Side-chain choices in an antibody against thioredoxin domain-containing protein 17

The antibody Fv described here covers a patch of thioredoxin domain-containing protein 17 made of a short helix and nearby loops, where charged side chains lie among exposed prolines. Every structure and binding outcome that follows is a computer prediction, not a measurement.

Target sequence: MRLQELLSEIDRNAGKNIFIYFTGSKDKDGKSWCPDCNVADPVITDCATKLPEDSVLIRCEVGDRPTWKDPNNEYRKHDKLRLTCVPTLIKWGTQQRLNDVQCGKRDLVEMLLES

Starting design: VH: EVQLVESGGGLVQPGGSLRLSCAASGFTFSLYDMNWVRQAPGKGLEWVGEIEVELYGYTTHYAESVKGRFTISRDDSKNSLYLQMNSLKTEDTAVYYCARLGYGFGDPDDPDYYKQPWGQGTTVTVSS VL: DIVMTQTPLSLSVTPGQPASISCKSSQSLLSNNGKNLLNWVLQKPGQSPQRLIYEASKRASGVPDRFSGSGSGTDFTLKISRVEAEDVGVYYCMQDYNDITFGQGTKLEIK

Folding the sequences together gives this model.
Amino acid sequence: MRLQELLSEIDRNAGKNIFIYFTGSKDKDGKSWCPDCNVADPVITDCATKLPEDSVLIRCEVGDRPTWKDPNNEYRKHDKLRLTCVPTLIKWGTQQRLNDVQCGKRDLVEMLLES
Amino acid sequence: EVQLVESGGGLVQPGGSLRLSCAASGFTFSLYDMNWVRQAPGKGLEWVGEIEVELYGYTTHYAESVKGRFTISRDDSKNSLYLQMNSLKTEDTAVYYCARLGYGFGDPDDPDYYKQPWGQGTTVTVSS
Amino acid sequence: DIVMTQTPLSLSVTPGQPASISCKSSQSLLSNNGKNLLNWVLQKPGQSPQRLIYEASKRASGVPDRFSGSGSGTDFTLKISRVEAEDVGVYYCMQDYNDITFGQGTKLEIK
């Protein structure tokens, strides 16, 4: 997903509680190049099924490994994102986020999604 | 001047262990993923493994031929890269290079960002 | 994982003549960001390897313009327009798309 597509999706959901899950892209076998993403993905997917109607989780695949590790990566550069790791879970419009290890911990994910 | 200098090579018996070191200078070592590459006598280059920067948790990746026997580590405060080699086999006989390959968080507007420094190598001989 | 196959494995070239080396990868090296993660590396006799080409076609600093790289996806070529005596050595293609792998090498000699 490109940054401009993400920003459009955010605008489309104006007025909701918006959570954004950044993760490495998966191959055709459903396996990501990012080990922490493979751990977190099932936790995030399950927790997202329990979101109330006034909340949305946007899944943002940052691309393949070279795209993520490019120093000019748009997700690393954007003033409101400034990502340093994947996976990352953000409550949009706040300073609340979970880092790569934390995204694999169900209790932390539930806490952020209920905030 | 960007430099990488390997040390710790030598003669060892099969089943033995060695620890290689690589001293880096002339660039911000902590911003770059670092790699070990080896070359057996008369053979081509073979990637051994990499260690990523602290931002990625110092994650390591290994060639299948060395998984479980070799461990890569780094000490950013000493600008040093290490290769711990255990359960050595005669097939591990090679010149071992440390190299700055792949990715880094350095400034891409800096001409040194696109440099790919290699050390001069250190020789490991595994023989009975 | 990603296998790199070079042809030919050796070349014998008259000085001043062109040379061409092919490299094929077992999967695409073209990233979602539009870059081909393919490098050409030269190891001169008795020396450490040195990079000639990165991103399939970009020359590294100090590399003469007689060296050029081309290709995309799975098929790549290194060309030397006029071979000189100092070009002797072993040429490797190297992918850095996912981990690192090298081709078998192409030994260039002067005849």

HC and LC mark the antibody's heavy and light chains, each numbered sequentially, and residues without a chain label belong to the target. At the start, HC Asp33, HC Glu50 and HC Glu52 form salt bridges with the helix's basic pair, Arg65 and Lys69. CDR-H3 lies across Pro66, Pro71 and Arg76, while the light chain meets Asp64, Pro66, Thr67 and Asp70. Each variant is compared with the working design, the best one so far.

LC Ser31Asn replaces a CDR-L1 serine that hydrogen-bonds to Asp64 and Thr67 and rests against Pro66. The substitution is predicted to diminish binding. The model cannot place this variant reliably, so its contacts are unknown, but the larger amide may crowd the start of the helix.

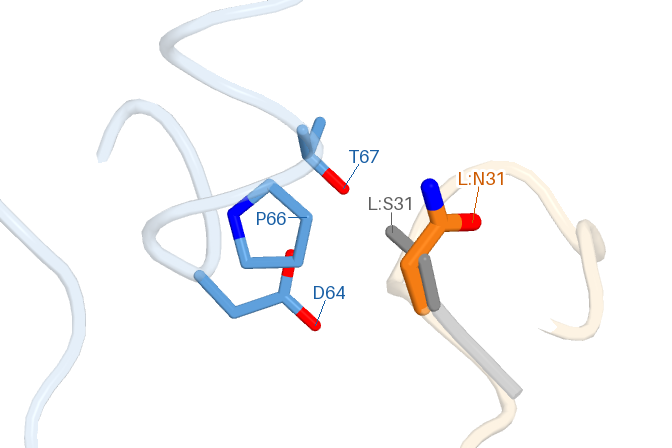
LC Ser31Asn beside Asp64, Pro66 and Thr67, with the old side chain in gray, the new one in orange and target residues in blue. The close-ups each come from a single predicted structure, whose polar contacts are dashed; the text follows the consensus of the predictions, so the two can differ.

HC Tyr56Glu changes a CDR-H2 tyrosine that lies against Lys69 and Arg76 and hydrogen-bonds to the latter. Predicted affinity is higher, and this becomes the working design. The glutamate forms salt bridges with both basic residues and a hydrogen bond with Trp68. Matching their charge probably outweighs the losses elsewhere: the LC Lys35 salt bridge to Asp70 and the packing of LC Asn33 against Thr67.

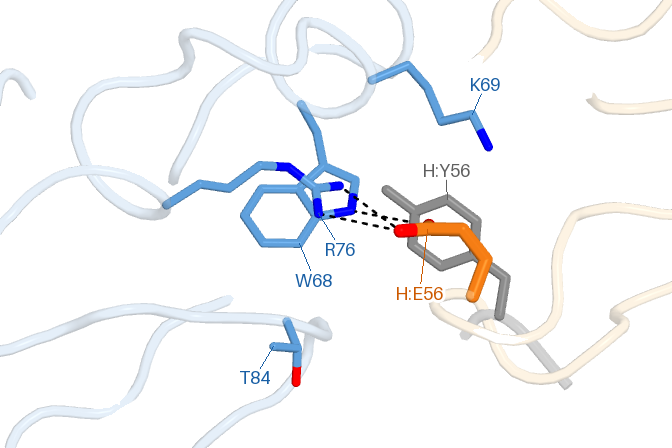
HC Tyr56Glu among the target's Trp68, Lys69, Arg76 and Thr84.

HC Tyr103Phe/LC Ser31Ala removes hydroxyls from a CDR-H3 ring touching Pro66 and Lys69 and from the serine bonded to Asp64 and Thr67. The pair comes out ahead in the prediction, and both are carried forward. Phenylalanine keeps the ring's contacts, alanine keeps only Pro66, and LC Asn32 and LC Asn33 between them gain contacts with Thr67 and Asp70. Less polar surroundings may suit the proline, though neither substitution can be credited alone.

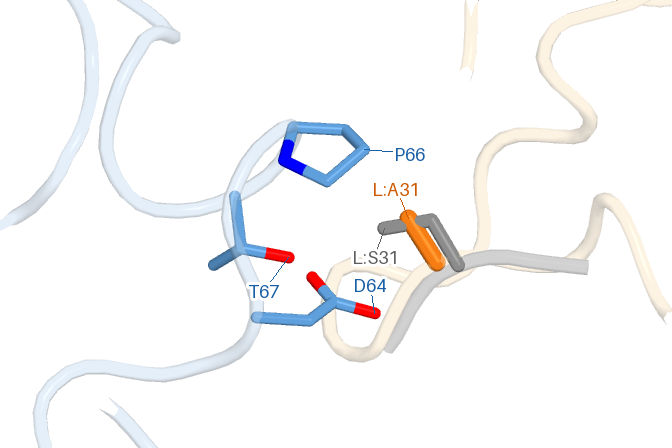
LC Ser31Ala next to the target's Asp64, Pro66 and Thr67.

LC Tyr97Phe alters a CDR-L3 tyrosine that leans on Asp64 and Pro66 and hydrogen-bonds to Asp64. Predicted affinity is about the same, so tyrosine stays. Phenylalanine preserves the packing without the hydrogen bond, suggesting that the hydroxyl adds little.

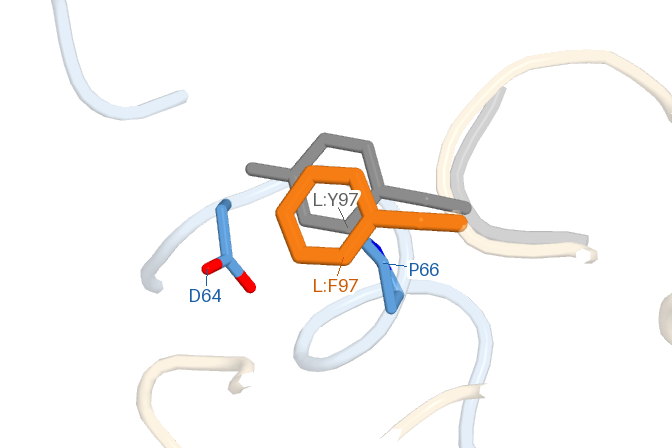
LC Tyr97Phe with the target's Asp64 and Pro66.

HC Glu56Trp exchanges the CDR-H2 glutamate, now paired with Arg76, for a large aromatic residue. This variant is less likely to bind, by the model. Tryptophan spreads over Trp68, Lys69 and Arg76 but offers no salt bridge, and HC Phe105 loses touch with Pro71. Negative charge appears to matter more here than surface covered.

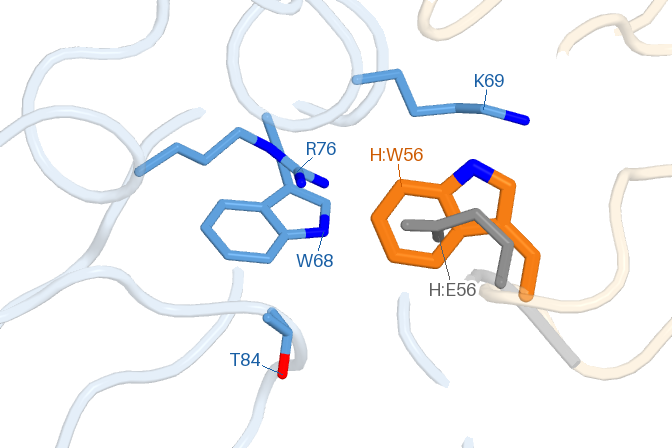
HC Glu56Trp with the target's Trp68, Lys69, Arg76 and Thr84.

HC Leu55Ile moves the branch point of a CDR-H2 side chain that sits against Thr84. The prediction is essentially level, and leucine is retained. Isoleucine also reaches Thr84, although the HC Phe105 contact with Pro71 lapses. Either aliphatic shape seems adequate.

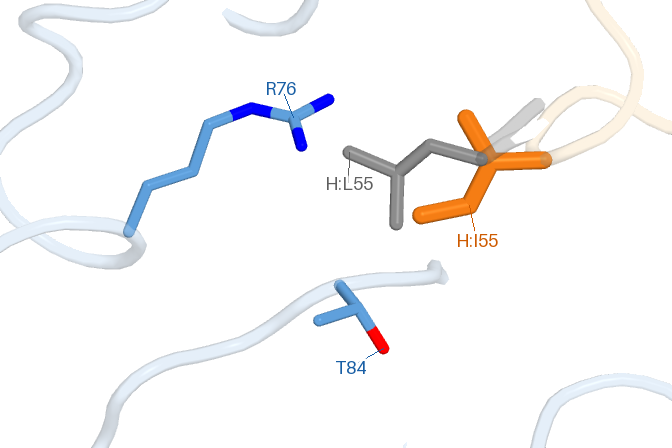
HC Leu55Ile near the target's Arg76 and Thr84.

LC Lys35Tyr replaces a CDR-L1 lysine that, in the working design, again forms a salt bridge with Asp70. Predicted affinity is lower. Tyrosine only grazes Asp70, and HC Phe105 parts from Pro71. The likely cost is leaving the aspartate without this polar partner.

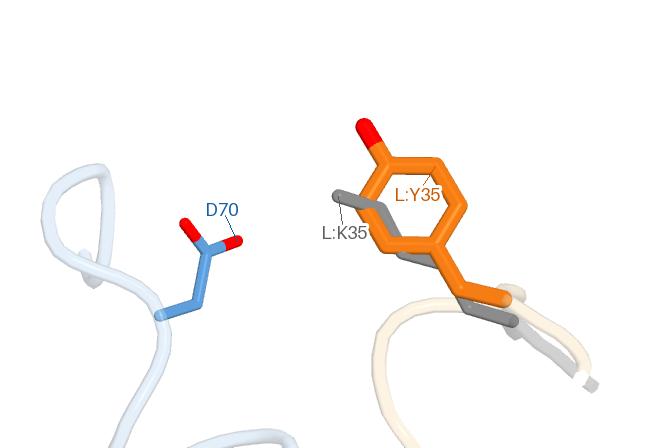
LC Lys35Tyr opposite the target's Asp70.

HC Glu52Asp/LC Asp96Leu shortens a CDR-H2 acid that bridges Arg65 and Lys69, and changes a CDR-L3 residue with no consistent target contact. The variant comes out behind in the prediction. HC Asp52 keeps the salt bridges and LC Leu96 still makes no lasting contact, while HC Phe105 loses Pro71. These contacts do not explain the result or show which substitution is responsible.

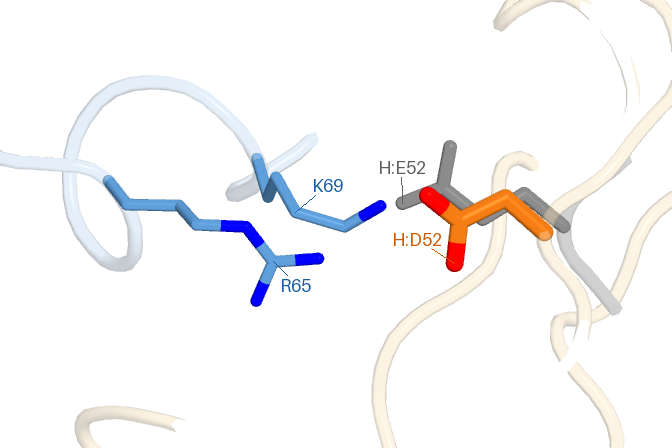
HC Glu52Asp facing the target's Arg65 and Lys69.

HC Gly104Asp/LC Asn32Ser changes a CDR-H3 glycine that skims Lys69 and Pro71, and a CDR-L1 asparagine that nestles against Gly63, Asp64 and Thr67 with backbone hydrogen bonds. Together they are predicted to diminish binding sharply. Serine keeps those bonds and adds others to Asp64 and Thr67, but loses the packing. The aspartate remains at the fringe, LC Tyr97 stops packing against Asp64, and HC Phe105 leaves Pro71. Looser packing or the loss of glycine's flexibility could be to blame.

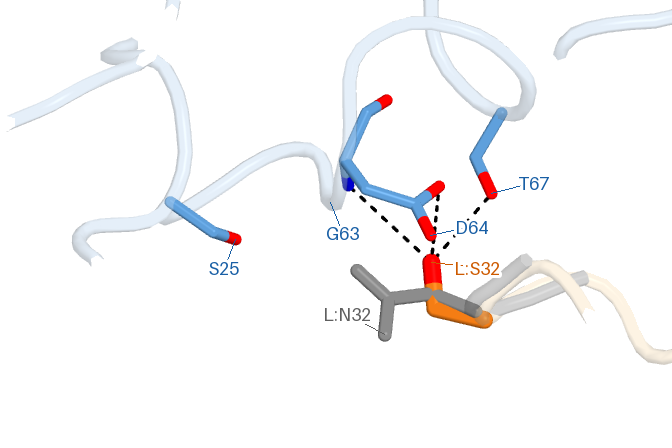
LC Asn32Ser near the target's Ser25, Gly63, Asp64 and Thr67.

LC Tyr97Ile puts a branched aliphatic side chain where the CDR-L3 ring meets Asp64 and Pro66. Predicted affinity is much lower. Isoleucine touches Pro66 but loses Asp64 entirely, and a new contact between HC Phe103 and Arg65 does not compensate. Since phenylalanine is tolerated, the ring's flat shape and reach are probably what count.

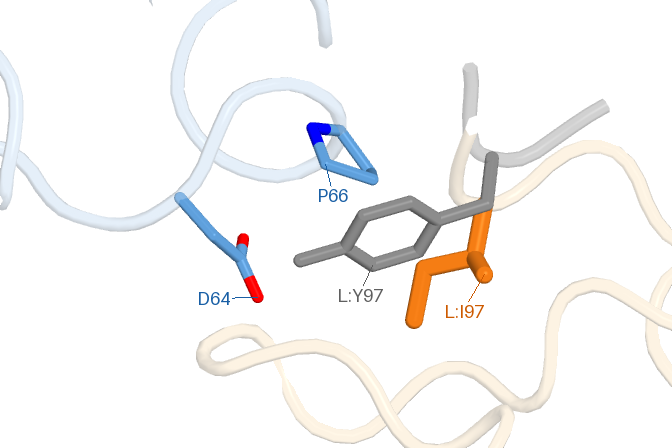
LC Tyr97Ile beside the target's Asp64 and Pro66.

LC Lys35His swaps the CDR-L1 lysine paired with Asp70 for an imidazole. Predicted binding hardly changes, and lysine stays. Histidine hydrogen-bonds to Asp70, which suggests that a polar contact can stand in for the salt bridge. HC Phe105 loses Pro71 here too, so that loss alone is a poor explanation for other variants' setbacks.

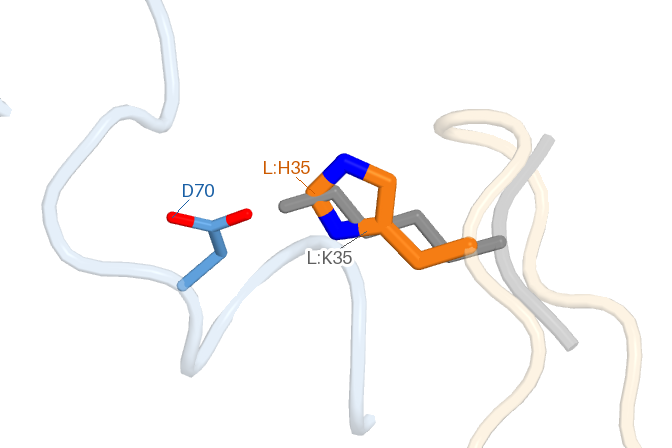
LC Lys35His opposite the target's Asp70.

HC Gly104Gln adds a neutral side chain to the CDR-H3 glycine at the edge of Lys69 and Pro71. By the model, the variant is less likely to bind. Glutamine makes only glancing contact, and HC Phe105 again slips off Pro71. The contacts say little, but the loop may need glycine's small size or backbone freedom.

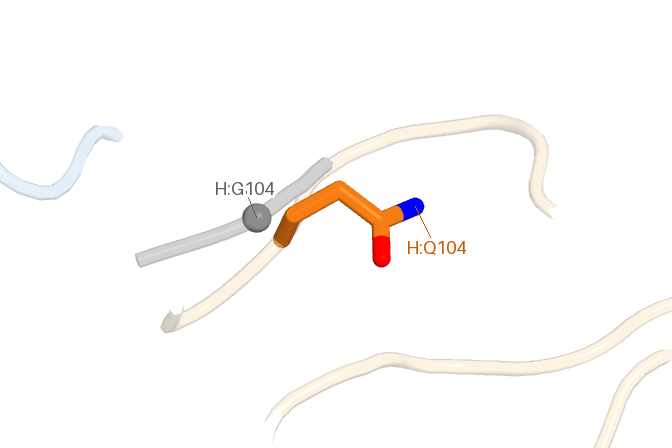
HC Gly104Gln, with no target residue near enough to be drawn.

HC Phe105Trp enlarges the CDR-H3 ring that lies against Pro71 and Arg76. It is predicted to boost binding and enters the working design. Tryptophan keeps Arg76 and trades Pro71 for Thr84, while HC Glu56 gives up its Arg76 salt bridge and settles against Lys69. The broader indole plausibly covers the surface around Arg76 and Thr84 more fully.

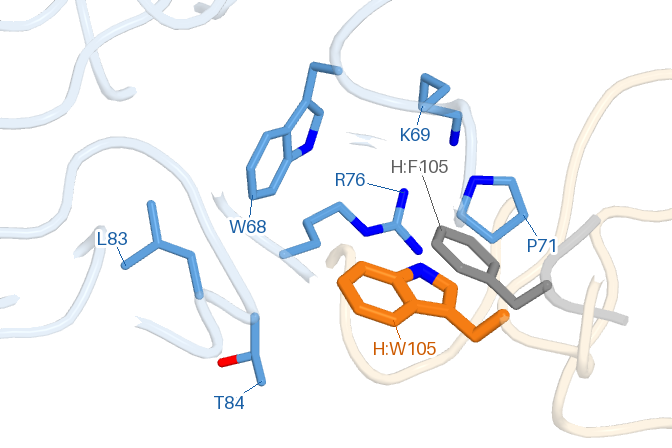
HC Phe105Trp amid the target's Trp68, Lys69, Pro71, Arg76, Leu83 and Thr84.

LC Ala31Arg places a long, charged side chain where the CDR-L1 alanine touches Pro66. It comes out far behind in the prediction. No dependable bound arrangement emerges, so there are no contacts to read. As with asparagine, lack of room is a likely cause, despite the opposite charge on nearby Asp64.

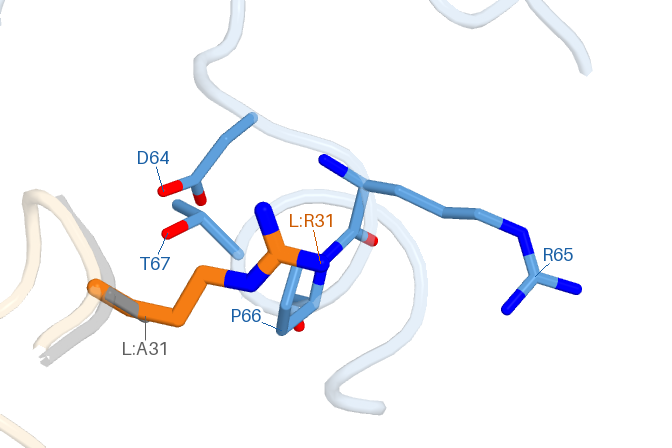
LC Ala31Arg overlaid on the working design's pose, with the target's Asp64, Arg65, Pro66 and Thr67.

The best design overall carries HC Tyr56Glu/HC Tyr103Phe/HC Phe105Trp/LC Ser31Ala. It comes out far ahead of the start in the prediction, and its interface is modelled with confidence.

Final design: VH: EVQLVESGGGLVQPGGSLRLSCAASGFTFSLYDMNWVRQAPGKGLEWVGEIEVELEGYTTHYAESVKGRFTISRDDSKNSLYLQMNSLKTEDTAVYYCARLGFGWGDPDDPDYYKQPWGQGTTVTVSS VL: DIVMTQTPLSLSVTPGQPASISCKSSQSLLANNGKNLLNWVLQKPGQSPQRLIYEASKRASGVPDRFSGSGSGTDFTLKISRVEAEDVGVYYCMQDYNDITFGQGTKLEIK

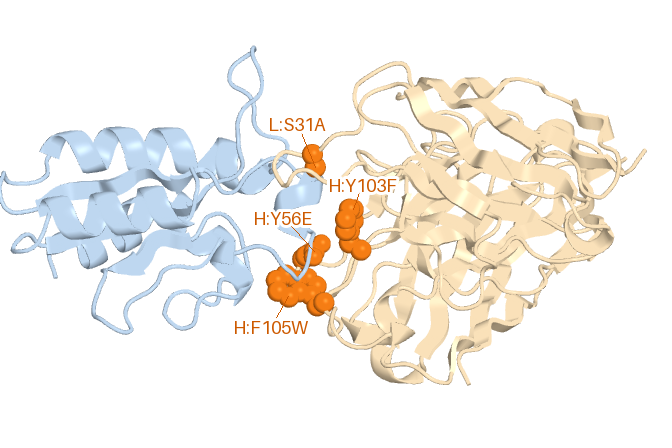
The whole final complex, with the target in pale blue, the antibody in pale orange and side chains that differ from the start as orange spheres.

The predictions favor a binder that meets Arg65 and Lys69 with acids at HC 33, 50, 52 and 56, and covers Arg76 and Thr84 with tryptophan at HC 105, helped at Thr84 by leucine or isoleucine at HC 55. Around Pro66 they favor aromatic rings at HC 103 and LC 97 and a small residue such as alanine at LC 31. LC Asn32 and LC Asn33 hold the polar stretch from Asp64 to Asp70, and Asp70 is well served by lysine or histidine at LC 35. The predictions argue against larger side chains at LC 31, aromatics at HC 56, isoleucine at LC 97, tyrosine at LC 35 and replacing the glycine at HC 104.